A binder for this site on a Cytophagales NUDIX hydrolase has to cover aromatic and aliphatic side chains while accommodating the charged loops beside them. Every structure and binding effect described here is inferred by computation, and none is measured.

Target sequence: MSDIKTFSQKVRVRACGLLEENNSILLLKHNQIGAKGFLWSPPGGGVEFGDNSEETLIREFQEETGLKINISEFLFVNEYIDNRFHAIELFYSVKRVGGVLKLGNDPELAENKQILDDARFITYNEIDAMDRATLHNAFSYFDEPRDIFKIRGHINFINI

Starting minibinder, 89 residues: MSQAVRQAAEVLEALRAGEEVNPREAFVTLQLGIIRLNAKVRNGEELSPEERELFEEFRRAFYREFVRTDPDFRRNFRHLFGDIKKFEQ

Co-folded model of the target and the binder:
Amino acid sequence: MSDIKTFSQKVRVRACGLLEENNSILLLKHNQIGAKGFLWSPPGGGVEFGDNSEETLIREFQEETGLKINISEFLFVNEYIDNRFHAIELFYSVKRVGGVLKLGNDPELAENKQILDDARFITYNEIDAMDRATLHNAFSYFDEPRDIFKIRGHINFINI
Amino acid sequence: MSQAVRQAAEVLEALRAGEEVNPREAFVTLQLGIIRLNAKVRNGEELSPEERELFEEFRRAFYREFVRTDPDFRRNFRHLFGDIKKFEQ
């Protein structure tokens, strides 16, 4: 029980990128996360002390997906809390400027602790039909999946 | 009706029928349904009569199943209920 409180007392800032191509959004499947043991989320990563959040996103995007991107626009903040951590997630729209999609890894994790399982462009129709419990919560604030690019402000989600 | 609301309604029906549901999945699914309907209200959209009934039912089920007995959950989930005291007995 005390371990849960210890994890929840550290707030992390993450930067996340929404890349749309051909009526599809790039999502990464993470194992061992989410209510059903996996979760599809946009690429991104933790902002380290001294790092600019946009530079963090560009680096993490390339490490996780092989894609080189530029930031188009800041969109919204998604606050996420569960029994292990508390995250303030900065969401940006991004565009590909190079690279070819391939599954990378999370450079902050050891090889035997990697949780990235897949990287795919998922169509809006498929996103609309997906089990919400397997999809990043930001996709549940609206009826139409492409409306994620219209969200502004602060969203708060608690999963404990 | 959005996918989040539809799935939450399915969880609610399963609970009422006494069917076995995974607690972690029910927790997330009901919460997402509440959040979607709350977003409609905050954005100035009107809820249909069915949506208004579901919004109330989701919040009561979520409160009863997960929030009522846990003080930390009561504090952490106030933003989903407005005045959470309406759901206390």
């Amino acid at each position: 029980m005390s371990d849960i409180k210890t994890f929840s007392q550290k707030v992390r800032v993450r930067a996340c990128g929404l890349l749309e191509e051909n009526n599809s959004i790039l999502l990464l499947k993470h194992n061992q996360i989410g209510a059903k043991g996996f979760l599809w989320s946009p690429p991104g990563g933790g902002v380290e002390f001294g790092d600019n959040s946009e530079e963090t996103l560009i680096r993490e995007f390339q490490e996780e997906t092989g894609l080189k991107i530029n930031i188009s626009e800041f969109l919204f903040v998604n606050e996420y809390i569960d029994n292990r951590f508390h995250a303030i997630e900065l969401f940006y729209s991004v565009k590909r400027v190079g690279g070819v999609l391939k599954l990378g890894n999370d450079p902050e994790l050891a090889e035997n602790k990697q949780i990235l399982d897949d990287a795919r462009f998922i169509t809006y129709n498929e996103i609309d039909a997906m089990d919400r419990a397997t999809l990043h919560n930001a996709f549940s604030y609206f009826d139409e999946p492409r409306d994620i690019f219209k969200i502004r402000g602060h969203i708060n989600f608690i999963n404990i | 009706m959005s996918q989040a609301v539809r799935q939450a309604a399915e969880v609610l029906e399963a609970l009422r029928a006494g069917e076995e549901v995974n607690p972690r999945e029910a927790f997330v699914t009901l919460q997402l349904g509440i959040i979607r309907l709350n977003a409609k209200v905050r954005n100035g959209e009107e809820l249909s009569p069915e949506e208004r009934e579901l919004f109330e039912e989701f919040r009561r089920a979520f409160y009863r199943e997960f929030v009522r007995t846990d003080p930390d959950f009561r504090r952490n989930f106030r933003h989903l209920f407005g005045d959470i005291k309406k759901f206390e007995q």

The binder initially docks mainly through helix 2. Its Ile35 rests against target Tyr141 and Phe157, its Leu32 meets target Arg132 and Asn137, and its Arg36 forms a salt bridge with target Asp143. Each candidate mutates the parent, meaning the best binder so far.

## Candidate 1: position 73

Mutating phenylalanine 73 to valine gives a large predicted gain in affinity. The helix 4 phenylalanine has no stable partner, whereas valine meets target Ile160. The binder shifts, bringing its Val28 against target Phe157 and its Ala39 against target Tyr141, so the smaller side chain may allow better hydrophobic seating. This becomes the parent.

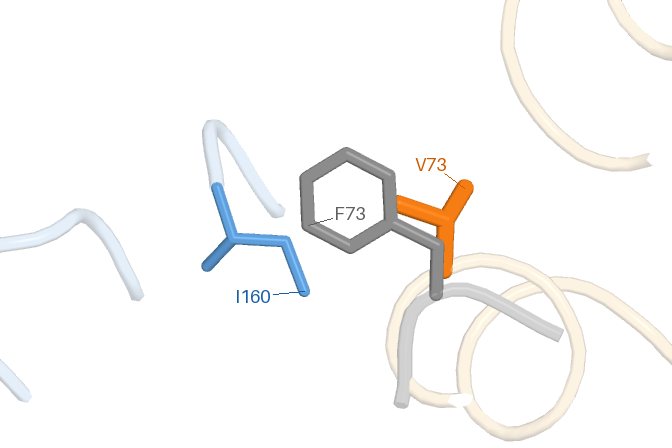
Phenylalanine 73 to valine beside target Ile160, with the old side chain gray, the new one orange and target residues blue. Each close-up shows one of several predicted models, with close polar atoms joined by dashes; the text counts only contacts that most of the models share.

## Candidate 2: position 39

With alanine 39 to phenylalanine, the interface is expected to become much weaker. Alanine on helix 2 touches target Tyr141, and the variant has no reliable placement. The ring may be hard to accommodate in this parent.

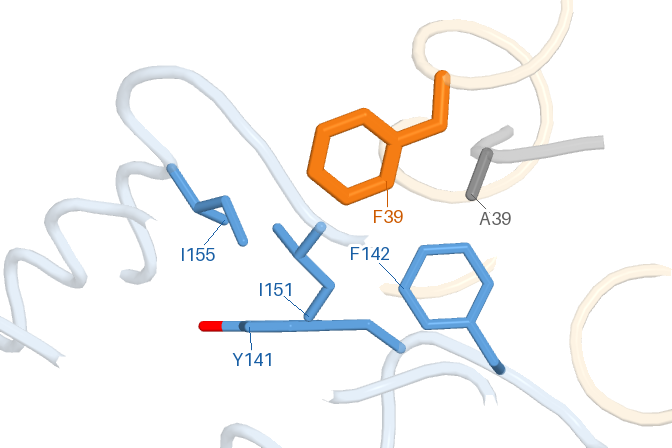
Alanine 39 to phenylalanine, with target Tyr141, Phe142 and Ile155.

## Candidate 3: position 24

Relative to the parent, arginine 24 to alanine sharply reduces predicted binding. This helix 2 arginine only grazes target Ala35, yet docking becomes uncertain without it. The contacts do not explain the loss.

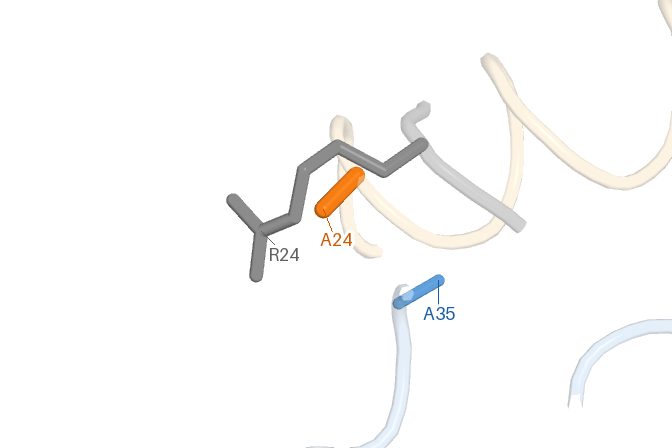
Arginine 24 to alanine, with target Ala35.

## Candidate 4: positions 2 and 31

Serine 2 to tyrosine with glutamine 31 to leucine renders the modelled binder far less potent. The loop serine touches target Asp143, while the helix 2 glutamine lies against target Phe157 and hydrogen-bonds to the Ile158 backbone. Leucine's side chain cannot make that bond, but with no dependable pose, either mutation could be responsible.

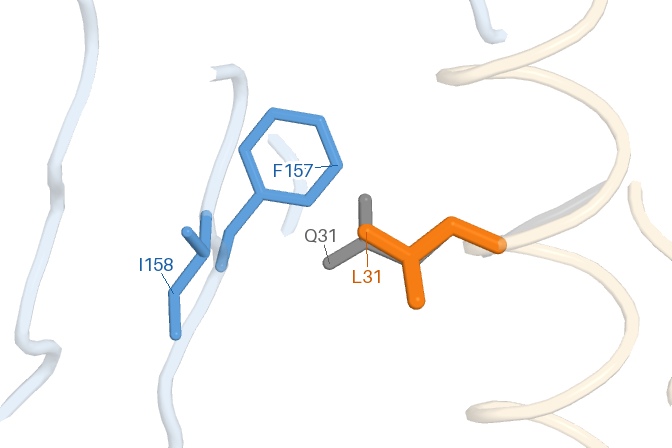
Glutamine 31 to leucine, overlaid on the parent's pose, with target Phe157 and Ile158.

## Candidate 5: positions 32 and 77

Leucine 32 to tyrosine with phenylalanine 77 to tyrosine gives a large computed loss in affinity. On helix 2, Tyr32 keeps leucine's contacts with target Arg132, Asn137 and Ser140 but loses Phe157. On helix 4, residue 77 leaves target Ile158 and hydrogen-bonds to the target Ile81 backbone. Binder Val28 and Gln31 also leave target Phe157 as the pose shifts, suggesting that new polar bonds do not repay the lost packing.

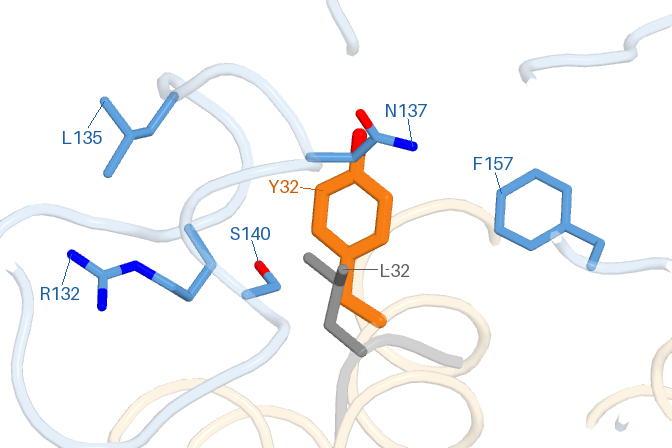
Leucine 32 to tyrosine, with target Arg132, Asn137, Ser140 and Phe157.

## Candidate 6: positions 3 and 87

Under glutamine 3 to arginine and phenylalanine 87 to tyrosine, the predicted interface becomes much weaker. The helix 1 glutamine hydrogen-bonds to the target Ala129 backbone and touches target Arg132; the helix 5 phenylalanine has no lasting contact. The variant cannot be placed reliably. Repulsion between the arginines is plausible, though neither mutation is tested alone.

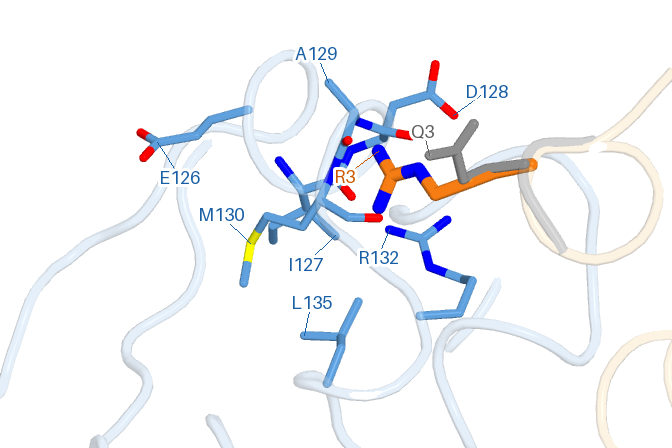
Glutamine 3 to arginine, overlaid on the parent's pose, with target Ala129 and Arg132.

## Candidate 7: positions 28 and 36

Valine 28 to alanine with arginine 36 to lysine greatly reduces modelled binding. In the parent, Val28 touches target Ala35, Ala133 and Phe157, while Arg36 pairs with target Asp143, lies against Phe142 and hydrogen-bonds to the Tyr141 backbone. No convincing pose emerges. Alanine offers less surface and lysine lacks arginine's branched hydrogen-bonding group, so both may contribute.

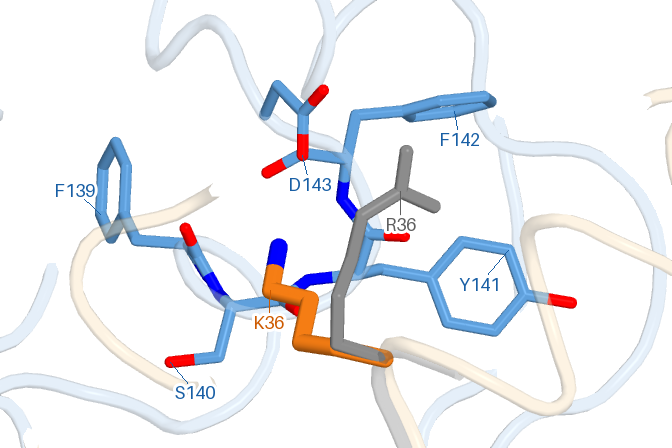
Arginine 36 to lysine, overlaid on the parent's pose, with target Tyr141, Phe142 and Asp143.

## Candidate 8: position 36

Arginine 36 to tyrosine alone is predicted to make the binder far less potent. Its placement is uncertain, and a neutral ring cannot replace the salt bridge to target Asp143, which probably helps anchor helix 2.

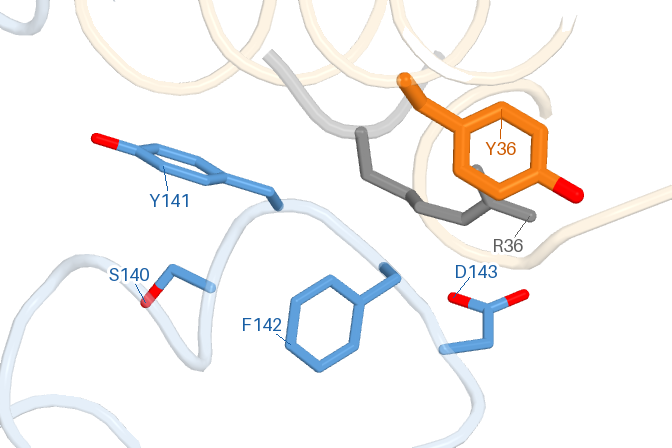
Arginine 36 to tyrosine, with target Ser140 through Asp143.

## Candidate 9: positions 36 and 76

Arginine 36 to tyrosine with asparagine 76 to glutamine gives a large predicted loss in affinity. Tyrosine touches target Phe142 and hydrogen-bonds to Asp143, but the salt bridge and the bond to target Tyr141 disappear. On helix 4, residue 76 trades target Ile158 for a faint contact with Ile81, and binder Gln31 loses its backbone bond. The shifted pose appears less well anchored.

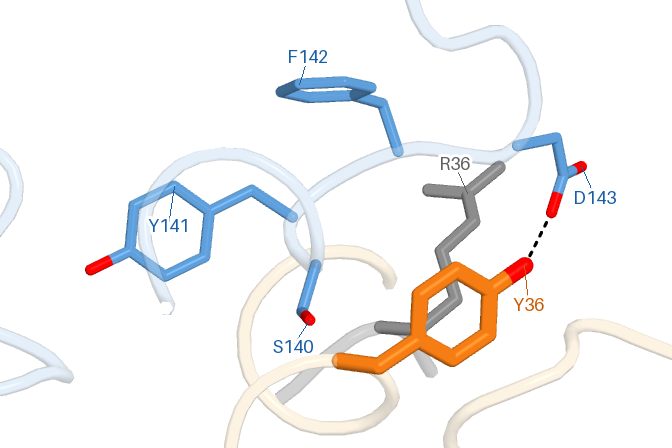
Arginine 36 to tyrosine, with target Tyr141, Phe142 and Asp143.

## Candidate 10: positions 72 and 75

With aspartate 72 to arginine and arginine 75 to alanine, the computed interface becomes much weaker. On helix 4, aspartate only brushes target Ile160, whereas Arg72 rests against it and hydrogen-bonds to target Asn83. Position 75 has no persistent partner in either form. These contacts leave the loss unexplained.

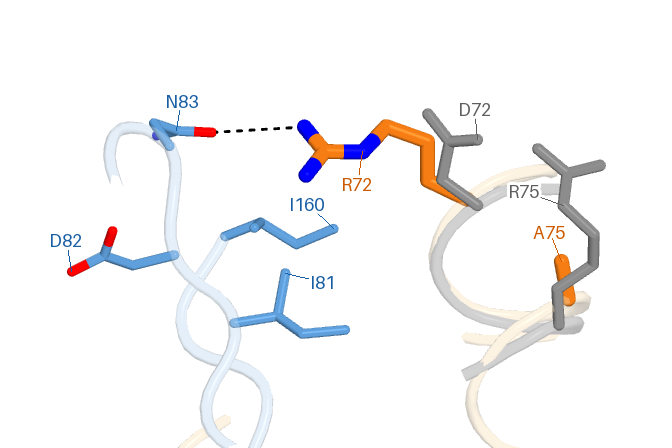
Aspartate 72 to arginine and arginine 75 to alanine, with the parent overlaid on the new pose near target Asn83 and Ile160.

## Candidate 11: positions 29 and 39

Threonine 29 to tyrosine with alanine 39 to phenylalanine improves predicted binding. On helix 2, threonine scarcely reaches target Ala133, while tyrosine lies against it and hydrogen-bonds to target Lys36 and Asp131. In a shifted pose, binder Phe39 meets target Tyr141 and Ile155. Only Tyr29 separates this from candidate 2, so its bonds may support a seating that accommodates the phenylalanine. Both mutations carry forward.

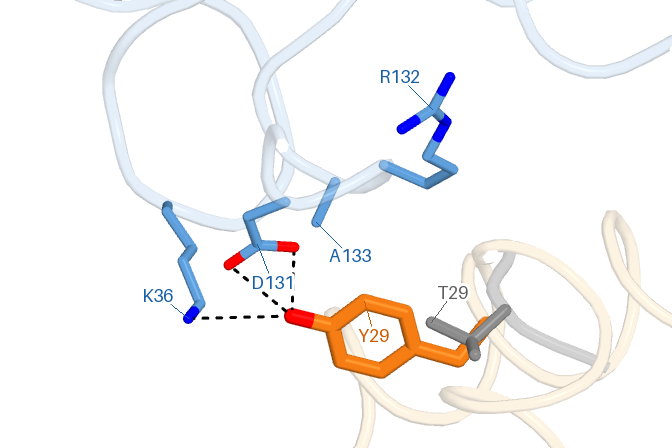
Threonine 29 to tyrosine, with target Lys36, Asp131 and Ala133.

## Candidate 12: position 36

Arginine 36 to leucine renders the modelled binder far less potent, with no trustworthy pose. Leucine's side chain can neither pair with target Asp143 nor bond to the Tyr141 backbone, suggesting that hydrophobic bulk is insufficient here.

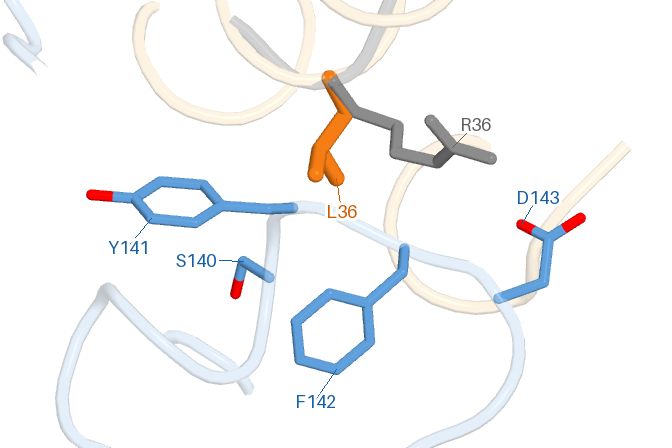
Arginine 36 to leucine, overlaid on the parent's pose, with target Tyr141, Phe142 and Asp143.

## Candidate 13: positions 38 and 72

Asparagine 38 to tyrosine with aspartate 72 to asparagine gives essentially no change in computed affinity. Residue 38 on helix 2 touches target Ile160 either way, and residue 72 gives up only a marginal contact with target Asn83. The ring finds no new partner, and the parent stays.

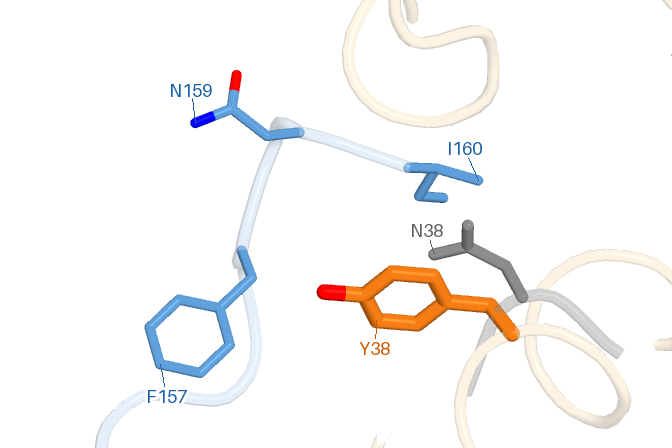
Asparagine 38 to tyrosine, with target Phe157, Asn159 and Ile160.

## Candidate 14: positions 29 and 77

Under tyrosine 29 to proline and phenylalanine 77 to methionine, the interface is expected to weaken greatly. The binder docks differently, with residue 77 meeting target Ile158 instead of grazing Ile81. Proline loses tyrosine's bonds to target Lys36 and Asp131 and may distort helix 2, although the two mutations' effects cannot be separated.

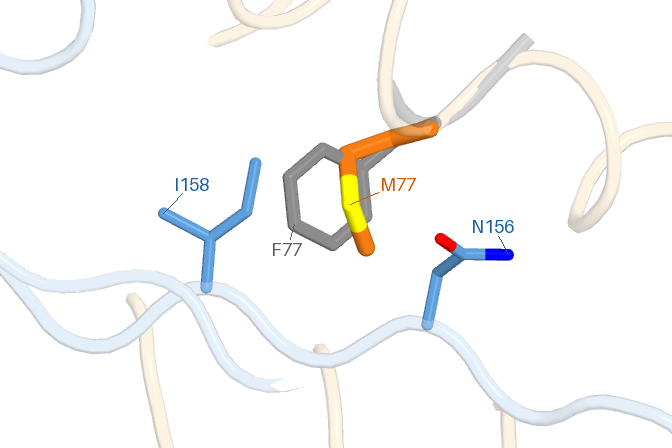
Phenylalanine 77 to methionine, with the parent overlaid on the new pose near target Asn156 and Ile158.

## Candidate 15: positions 72 and 77

Aspartate 72 to asparagine with phenylalanine 77 to threonine greatly improves predicted binding. Residue 72 loses its faint contact with target Asn83, and residue 77 skims target Ile158 instead of Ile81, which explains little. The benefit may be indirect: the pose shifts, bringing binder Phe27 against target Ile158 and Asn159, and binder Ser2 against target Asp143. Neither mutation is tested alone, and both enter the parent.

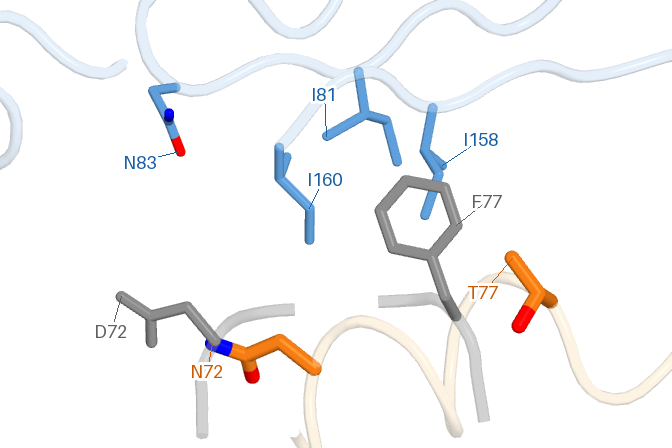
Phenylalanine 77 to threonine and aspartate 72 to asparagine, with target Ile81, Asn83, Ile158 and Ile160.

## Candidate 16: positions 2 and 32

Serine 2 to aspartate with leucine 32 to valine is predicted to leave the binder far less potent. Aspartate replaces a neutral neighbor of target Asp143 with a like charge, and binder Arg36 loses its salt bridge there. Valine keeps target Arg132 and Phe157 but no longer reaches Asn137 or Ser140. Repulsion and reduced packing may both contribute.

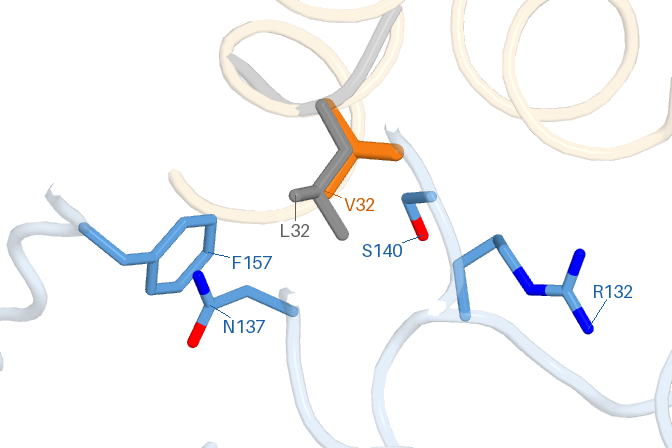
Leucine 32 to valine, with target Arg132, Asn137, Ser140 and Phe157.

## What the predictions favor

Candidate 15 ranks best, far above the start, and its predicted interface is confident. It carries the new residues Tyr29, Phe39, Asn72, Val73 and Thr77.

Final sequence: MSQAVRQAAEVLEALRAGEEVNPREAFVYLQLGIIRLNFKVRNGEELSPEERELFEEFRRAFYREFVRTDPNVRRNTRHLFGDIKKFEQ

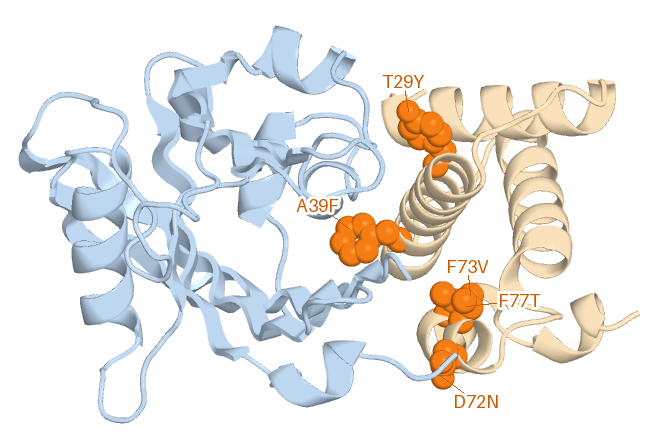
The final complex, with the target pale blue, the binder pale orange and side chains that differ from the start as orange spheres.

The predictions favor an interface carried by binder helix 2. Position 36 suits arginine, which engages both target Asp143 and the Tyr141 backbone, and position 29 suits a tyrosine bridging target Lys36 and Asp131. Hydrophobic binder residues Phe27, Val28, Leu32 and Ile35 cover the surface around target Tyr141, Phe157 and Ile158, while binder Gln3, Gln7 and Gln31 bond to the target backbone. Binder Phe39 is favored only in the company of Tyr29.

On helix 4, the models prefer valine to phenylalanine at 73, and threonine at 77 together with asparagine at 72. They disfavor replacing binder Arg36 or trimming Arg24 to alanine. Less certainly, because the mutations come in pairs, they also argue against proline in helix 2, resizing binder Leu32, and placing like charges beside target Asp143 or Arg132.